Target, a response regulatory domain-containing protein from Bacteria candidate phyla: MRIQRILIVDDSLVIRDVLREFLRGRYEIDTAANASQALAAFARRSPDLILLDIRMPGVDGLSLLRSFRDTGMQVPIFVMTGYASLEVARDALDSGATAYLPKPFDLRHLDRLIADALGTAEVQPTA

Starting antibody Fv: VH: QVQLQQSGAELVRPGTSVKISCKASGYTSTFGLFGWVKQRPGHGLEWIGDIITAFNVANYNEKFKGKATLTADTSSSTAYMQLSSLTSEDSAVYFCATPDDDLVYWGQGTTLTVSS VL: DIQMTQSSSSFSVSLGDRTTITCKASEDIQDFLAWFQQKPGNAPRLLISGAKNLDTGVPSRFSGSGSGKDYTLSITSLQTEDVATYYCQQDYDFDLTFGGGTKLEIK

This is the structural model for those sequences.
Amino acid sequence: MRIQRILIVDDSLVIRDVLREFLRGRYEIDTAANASQALAAFARRSPDLILLDIRMPGVDGLSLLRSFRDTGMQVPIFVMTGYASLEVARDALDSGATAYLPKPFDLRHLDRLIADALGTAEVQPTA
Amino acid sequence: QVQLQQSGAELVRPGTSVKISCKASGYTSTFGLFGWVKQRPGHGLEWIGDIITAFNVANYNEKFKGKATLTADTSSSTAYMQLSSLTSEDSAVYFCATPDDDLVYWGQGTTLTVSS
Amino acid sequence: DIQMTQSSSSFSVSLGDRTTITCKASEDIQDFLAWFQQKPGNAPRLLISGAKNLDTGVPSRFSGSGSGKDYTLSITSLQTEDVATYYCQQDYDFDLTFGGGTKLEIK
Repeated sequence: MRIQRILIVDDSLVIRDVLREFLRGRYEIDTAANASQALAAFARRSPDLILLDIRMPGVDGLSLLRSFRDTGMQVPIFVMTGYASLEVARDALDSGATAYLPKPFDLRHLDRLIADALGTAEVQPTA
Repeated sequence: QVQLQQSGAELVRPGTSVKISCKASGYTSTFGLFGWVKQRPGHGLEWIGDIITAFNVANYNEKFKGKATLTADTSSSTAYMQLSSLTSEDSAVYFCATPDDDLVYWGQGTTLTVSS
Repeated sequence: DIQMTQSSSSFSVSLGDRTTITCKASEDIQDFLAWFQQKPGNAPRLLISGAKNLDTGVPSRFSGSGSGKDYTLSITSLQTEDVATYYCQQDYDFDLTFGGGTKLEIK
């Protein structure tokens, strides 16, 4: 089975770097800083899962989520949100998001959520 | 089989504009991504930008903002690039490509000559 | 932007020999690297994607290797039709960049 791909959409370089470094050993990681980059990245290499920040400058992340779903695609989309965005996160789940990830995230919990959504084995902390 | 057919060579005067077309046949993509690349002798290949036709959204290399404008006609599977305020530095071969889902198809190239 | 460096701009190589072309990225690009062949007057042709994956219809004498920042295109048993310029290209980051190209010529 080929290595699975994750697209990370977040305007924060720090968030993109942390997530990429944590996940790169198990997945191929694409990143995008905004909605137009996310659409192009998706078209170039179809991801198996998307991590989406719904608060990006100049772009409504919910509109991007709806755009993905309006094409009929079933790729899992995890919405990332700040603590003050609980109502927006609920609206994202109602709009077809698979789950949400409050910031700051527990990376071990993220790893399990991704594995469950993709049907892959969890990382084992052994030699 | 995907094929990209570009418009023919152009010989134009400085300060004018030109519009280059790239028509796809056999292309089935949810989003419709068309990229554009410039090639001058001694400068290699430069990415200009891309357009996602399903959403009419373009991304540009900062170097080409204000020089290139990307548009598309989804009904005819045709992407367009307009180059404005032409100078001799714009003389090049321009390629369209569709790097879609790890597949890469290229047009035949359009030679642009900007001559006084 | 991720800079892609091909240190040699040209080689002269004998028919039948093995040759290698190198490409160095300014940062780890996790095998998001393609190799293209371009003959004069033609569009580039994809040879290798994902650093190592030979594209359909490309002769098996071509192979790719490397990881991290350092990548290599190998051609065994060089043929006359292999005279071309070879470009590496990264698509790890959104801002796609190409190497400067390496031209192969026959001695």

The site centred on the target's helical stretch from Ser36 to Arg44, where Leu39, Ala40, Phe42 and Ala43 offered a nonpolar surface near Thr71. Beside it lay a largely basic area formed by Arg5, Arg20, Arg24, Arg44 and Arg45, with a strand carrying Ile29 and Asp30. Below, H: and L: mark heavy- and light-chain residues, numbered sequentially along each chain, and unprefixed residues belong to the target. All structures and binding effects here, however believable, were computed and not measured.

The first mutant changed H:Asn59 to Gly in CDR-H2, where the asparagine had rested against Ser36 and hydrogen-bonded to its side chain and backbone. It came out behind the starting design in the prediction. Glycine hardly reached Ser36, and small gains elsewhere apparently could not make up for the missing hydrogen bonds. The starting sequence remained the working design.

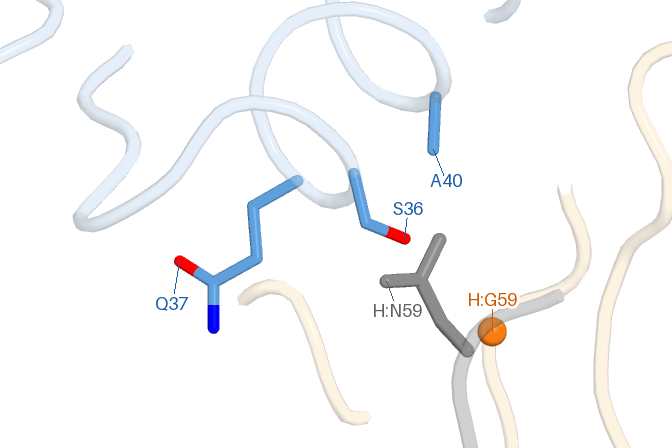
H:Asn59 to Gly near Ser36, Gln37 and Ala40, with the old side chain in gray, the new one in orange and target residues in blue. These views use one predicted model apiece and draw its polar contacts as dashes; the text follows the consensus of the predictions, so the two can differ.

The next mutant combined H:Val57 to Tyr with H:Asp102 to Asn. The valine had touched Ser36, and the aspartate, in CDR-H3, had formed a salt bridge with Arg5. The prediction put this pair behind the working design. The tyrosine reached Leu39 as well as Ser36, but the neutral asparagine lost the salt bridge, and H:Asp101 lost a backbone hydrogen bond to Ala43. Removing a negative charge beside arginines may have been the cost, though the tyrosine could also have been responsible.

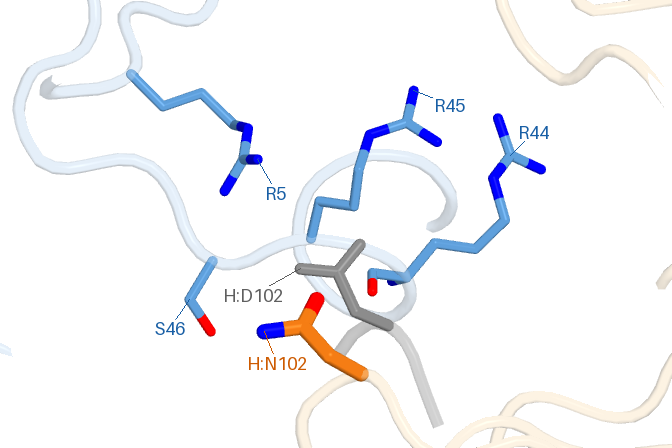
H:Asp102 to Asn, with Arg5, Arg44, Arg45 and Ser46.

H:Phe55 to Leu was tried alongside L:Asp28 to Glu. The CDR-H2 phenylalanine had lain against Leu39 and Ser67, while the CDR-L1 aspartate had paired with Arg24. This mutant fell far behind in the prediction. It could not be placed reliably on the target, so there were no new contacts to interpret. Both mutations look conservative, but leucine lacks the broad aromatic face and glutamate carries its charge farther out, and either might have spoiled the fit.

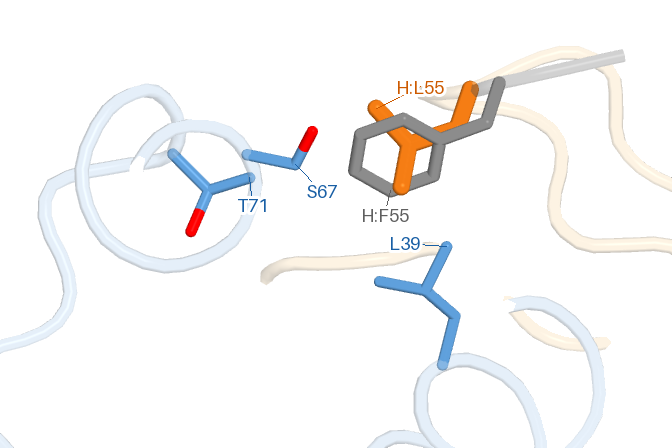
H:Phe55 to Leu, with Leu39, Ser67 and Thr71.

Mutating H:Ile52 to Lys replaced a CDR-H2 side chain that had sat on Leu39 and Ala40. In the prediction it came out far behind, and no trustworthy complex emerged. A long, charged side chain was probably hard to bury against this nonpolar face of the helix.

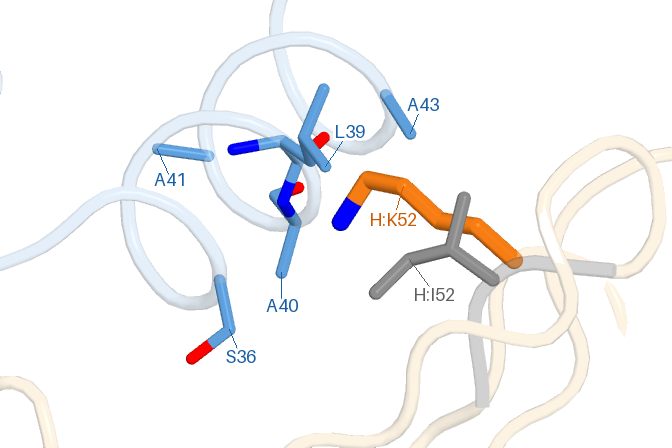
H:Ile52 to Lys, laid onto the earlier design's pose, with Ser36, Leu39, Ala40, Ala41 and Ala43.

In CDR-H3, H:Pro99 to Leu altered a residue that had leaned on Arg44. The mutant came out ahead in the prediction and became the working design. Leucine kept that contact, H:Asn59 now touched Gln37, and L:Tyr92 and L:Phe94 gained hydrogen bonds involving the backbone, with Arg20 and Arg44 respectively. Against this, H:Asp101 lost its backbone hydrogen bonds to Ala43 and Arg44, and H:Asp102 lost its bridge to Arg5. Leucine may have suited the aliphatic stem of Arg44, or freed the loop from proline's constraint, but these mixed changes did not clearly explain the gain.

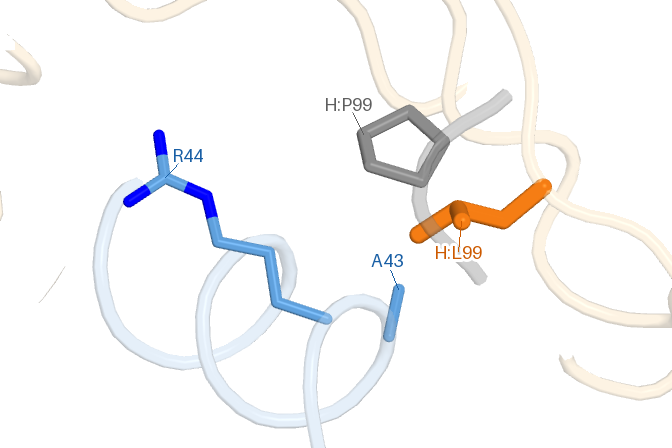
H:Pro99 to Leu, with Ala43 and Arg44.

Another mutant paired H:Ile52 to Ser with L:Phe94 to Gln. The isoleucine had covered Leu39 and Ala40, and the CDR-L3 phenylalanine had covered Gln37, Ala40 and Arg44, with a backbone hydrogen bond to the last. The pair landed far behind the working design in the prediction, without a dependable binding pose. Making both neighbours of Ala40 polar likely stripped away central hydrophobic contact, although the share of each mutation was unknown.

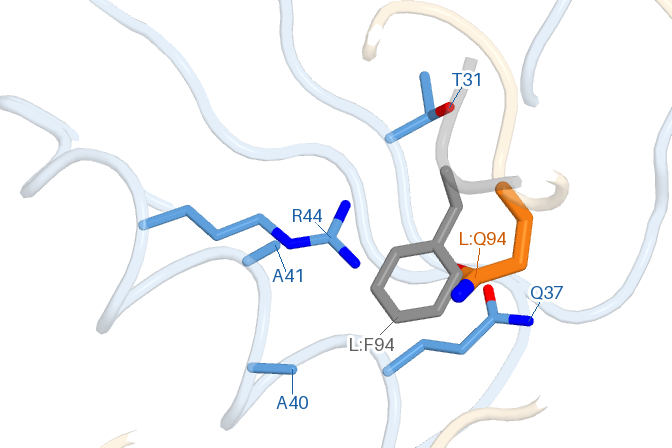
L:Phe94 to Gln, laid onto the earlier design's pose, with Thr31, Gln37, Ala40, Ala41 and Arg44.

H:Ile52 to Val was then combined with L:Gln30 to Asp. The isoleucine had contacted Leu39 and Ala40, and the CDR-L1 glutamine had rested on Arg24. Here the prediction placed the mutant ahead, and both mutations entered the working design. Valine preserved both nonpolar contacts, while the new aspartate formed a salt bridge with Arg24. The CDR-H3 backbone hydrogen bonds and the bridge to Arg5 returned, though H:Asp50 and L:Phe94 lost their contacts with Arg44. The added charge pair was a plausible source of the gain, but neither mutation was tested alone.

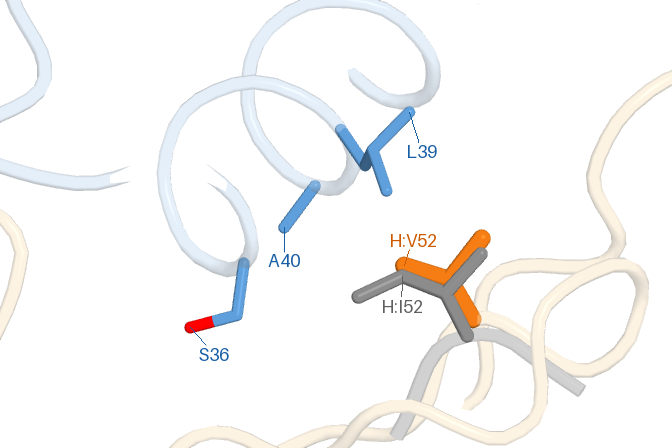
H:Ile52 to Val, with Ser36, Leu39 and Ala40.

H:Phe31 to Tyr and L:Phe32 to Arg were made together. The CDR-H1 ring had lain on Phe42, Ala43 and Thr71, and the CDR-L1 ring on Glu28 and Arg45. This mutant moved ahead in the prediction and was carried forward as the working design. Tyrosine kept the same three partners. The arginine formed a salt bridge with the target's Asp30 and a hydrogen bond to the Ile29 backbone, which may have outweighed its closeness to the like charges of Arg5 and Arg45. H:Val52 also traded Leu39 for Ala43, and H:Phe55 traded Ser67 for Phe42. The credit belonged to the pair.

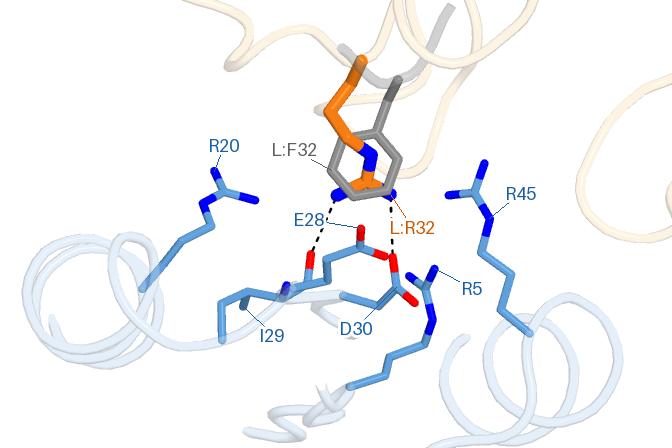
L:Phe32 to Arg, with the target's Arg5, Arg20, Glu28, Ile29, Asp30 and Arg45.

A further mutant joined H:Leu33 to Phe with H:Ala58 to Ile. The CDR-H1 leucine had touched Ala43 and Arg44, whereas the alanine had only grazed Ser36. The prediction had it about level with the working design, and neither mutation was kept. Phenylalanine retained both partners, and the backbone of H:Ile58 hydrogen-bonded to Ser36. H:Asp101 exchanged a salt bridge with Arg45 for hydrogen bonds to Ser46, so gains and losses may have cancelled.

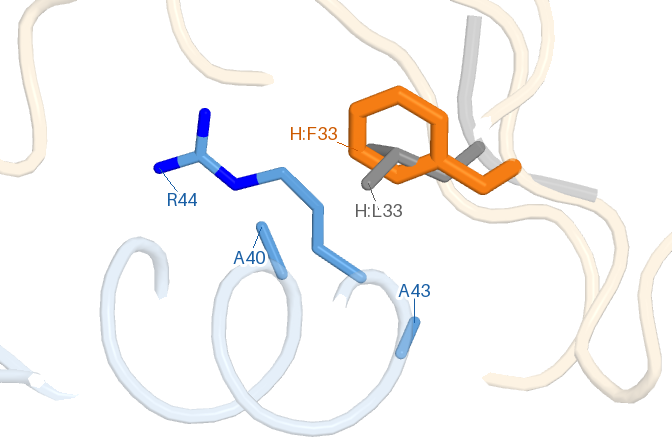
H:Leu33 to Phe, with Ala40, Ala43 and Arg44.

H:Asp100 to Arg reversed the charge of a CDR-H3 residue that had scarcely touched Arg44. The mutant finished roughly even in the prediction and was not adopted. The arginine made just as little contact, which probably explained why a charge reversal was tolerated so near a basic surface.

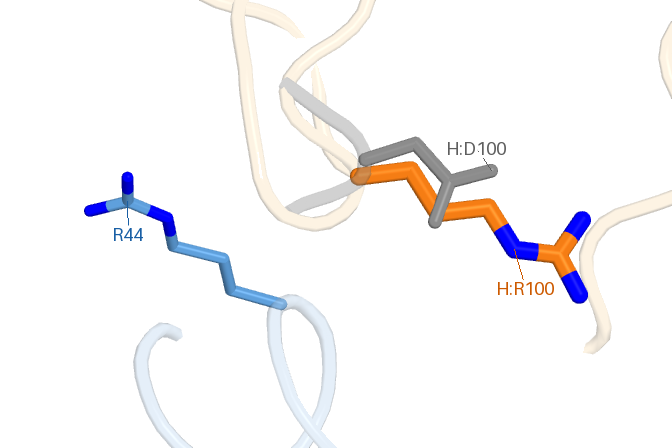
H:Asp100 to Arg, with Arg44.

Next door, H:Asp101 to Trp replaced a residue that had formed a salt bridge with Arg45 and hydrogen bonds involving the backbone with Arg44 and Arg45. Predicted binding stayed about level, leaving the working design unchanged. Tryptophan gave up the salt bridge but still lay against Arg45 and kept the backbone-to-backbone bond with Arg44. That bond does not require a particular side chain, and the large ring may have compensated for the lost charge.

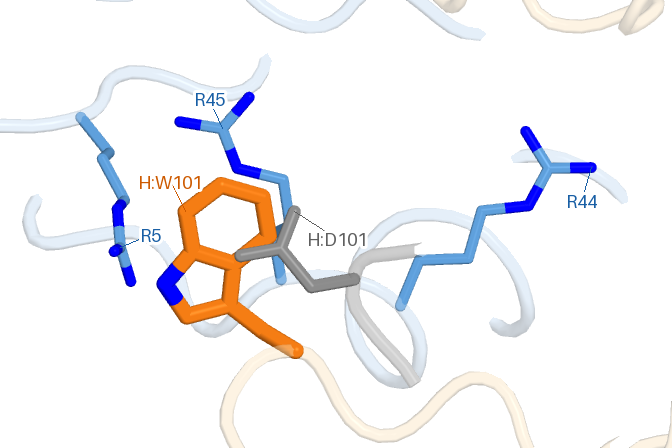
H:Asp101 to Trp, with Arg5, Arg44 and Arg45.

H:Leu33 to Phe was also tried with L:Asp93 to Trp. The leucine had contacted Ala43 and Arg44, and the CDR-L3 aspartate had only brushed Arg20. This combination came out behind in the prediction. The tryptophan reached Leu13, but phenylalanine touched only Arg44, and H:Asp101 lost its bridge to Arg45. Since H:Phe33 had been tolerated in another pairing, suspicion fell more on the bulky, uncharged tryptophan, though it was not tested by itself.

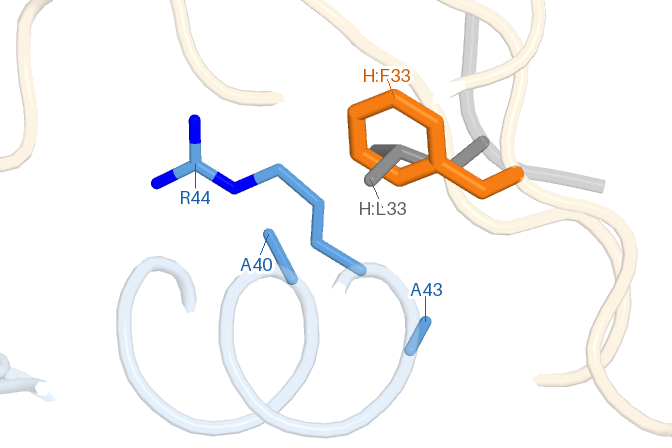
H:Leu33 to Phe, with Ala40, Ala43 and Arg44.

L:Arg32 to Asn removed the side chain that had engaged the target's Asp30 and Ile29 backbone while sitting near Arg5 and Arg45. The prediction left this mutant behind the working design. The shorter asparagine made neither bond, and several heavy-chain contacts with the helix were lost. This single mutation suggested that the arginine's reach and charge were worth the nearby repulsion.

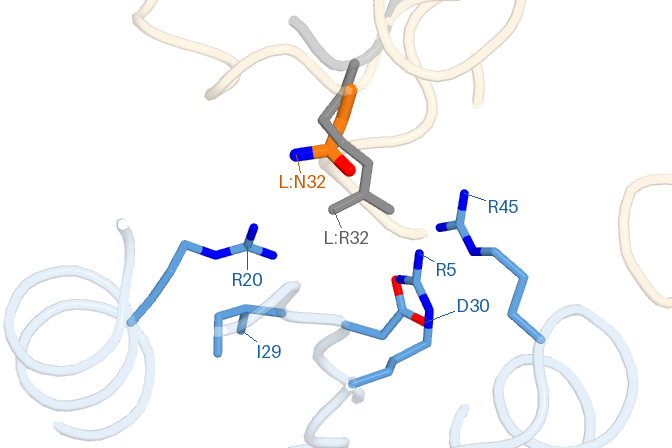
L:Arg32 to Asn, with the target's Arg5, Arg20, Ile29, Asp30 and Arg45.

H:Asp50 to Val was paired with L:Tyr92 to Trp. By this stage the CDR-H2 aspartate only skimmed Ala40, while the CDR-L3 tyrosine lay on Arg20 and made a backbone hydrogen bond with it. The mutant came out neither ahead nor behind in the prediction and was set aside. Valine remained marginal, and tryptophan kept the Arg20 contacts while extending to Arg24. That gain may have been offset by hydrogen bonds lost at H:Asn59 and H:Asp101.

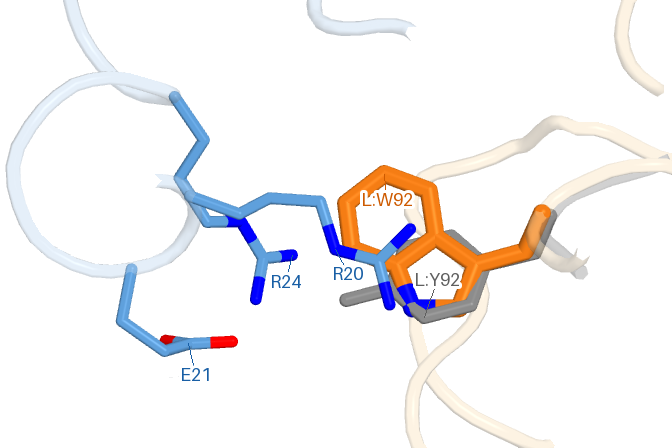
L:Tyr92 to Trp, with Arg20, Glu21 and Arg24.

The best design overall carried H:Phe31 to Tyr, H:Ile52 to Val, H:Pro99 to Leu, L:Gln30 to Asp and L:Phe32 to Arg. It came out far ahead of the start in the prediction, with a confidently modelled interface.

Final Fv: VH: QVQLQQSGAELVRPGTSVKISCKASGYTSTYGLFGWVKQRPGHGLEWIGDIVTAFNVANYNEKFKGKATLTADTSSSTAYMQLSSLTSEDSAVYFCATLDDDLVYWGQGTTLTVSS VL: DIQMTQSSSSFSVSLGDRTTITCKASEDIDDRLAWFQQKPGNAPRLLISGAKNLDTGVPSRFSGSGSGKDYTLSITSLQTEDVATYYCQQDYDFDLTFGGGTKLEIK

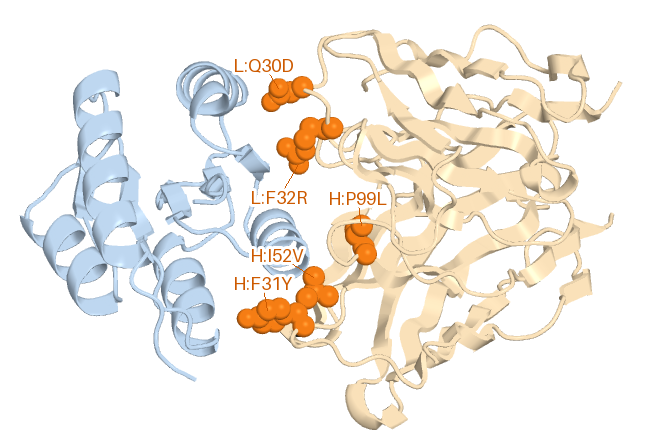
The whole final complex, with the target in pale blue, the binder in pale orange and side chains that differ from the start as orange spheres.

Against this target, the predictions favored nonpolar cover for the central helix: aromatic rings at H:31 and H:55 around Phe42 and Thr71, a branched hydrophobic residue at H:52 over Ala40, phenylalanine at L:94 against Gln37 and Ala40, and leucine at H:99 against Arg44. Around that core they favored H:Asn59 hydrogen-bonding to Ser36, aspartates at L:28 and L:30 facing Arg24, and arginine at L:32 reaching the target's Asp30 and Ile29. The best design also held Arg44 and Arg45 with L:Asp91, which was never varied, and Arg20 with an aromatic residue at L:92. H:100 and H:101 each tolerated a very different side chain.

The clearest things to avoid, by these predictions, were lysine at H:52, glycine at H:59 and shortening L:Arg32 to asparagine. Paired mutations also cautioned against making H:52 and L:94 polar together, and against assuming that conservative swaps at H:55 and L:28 would be harmless.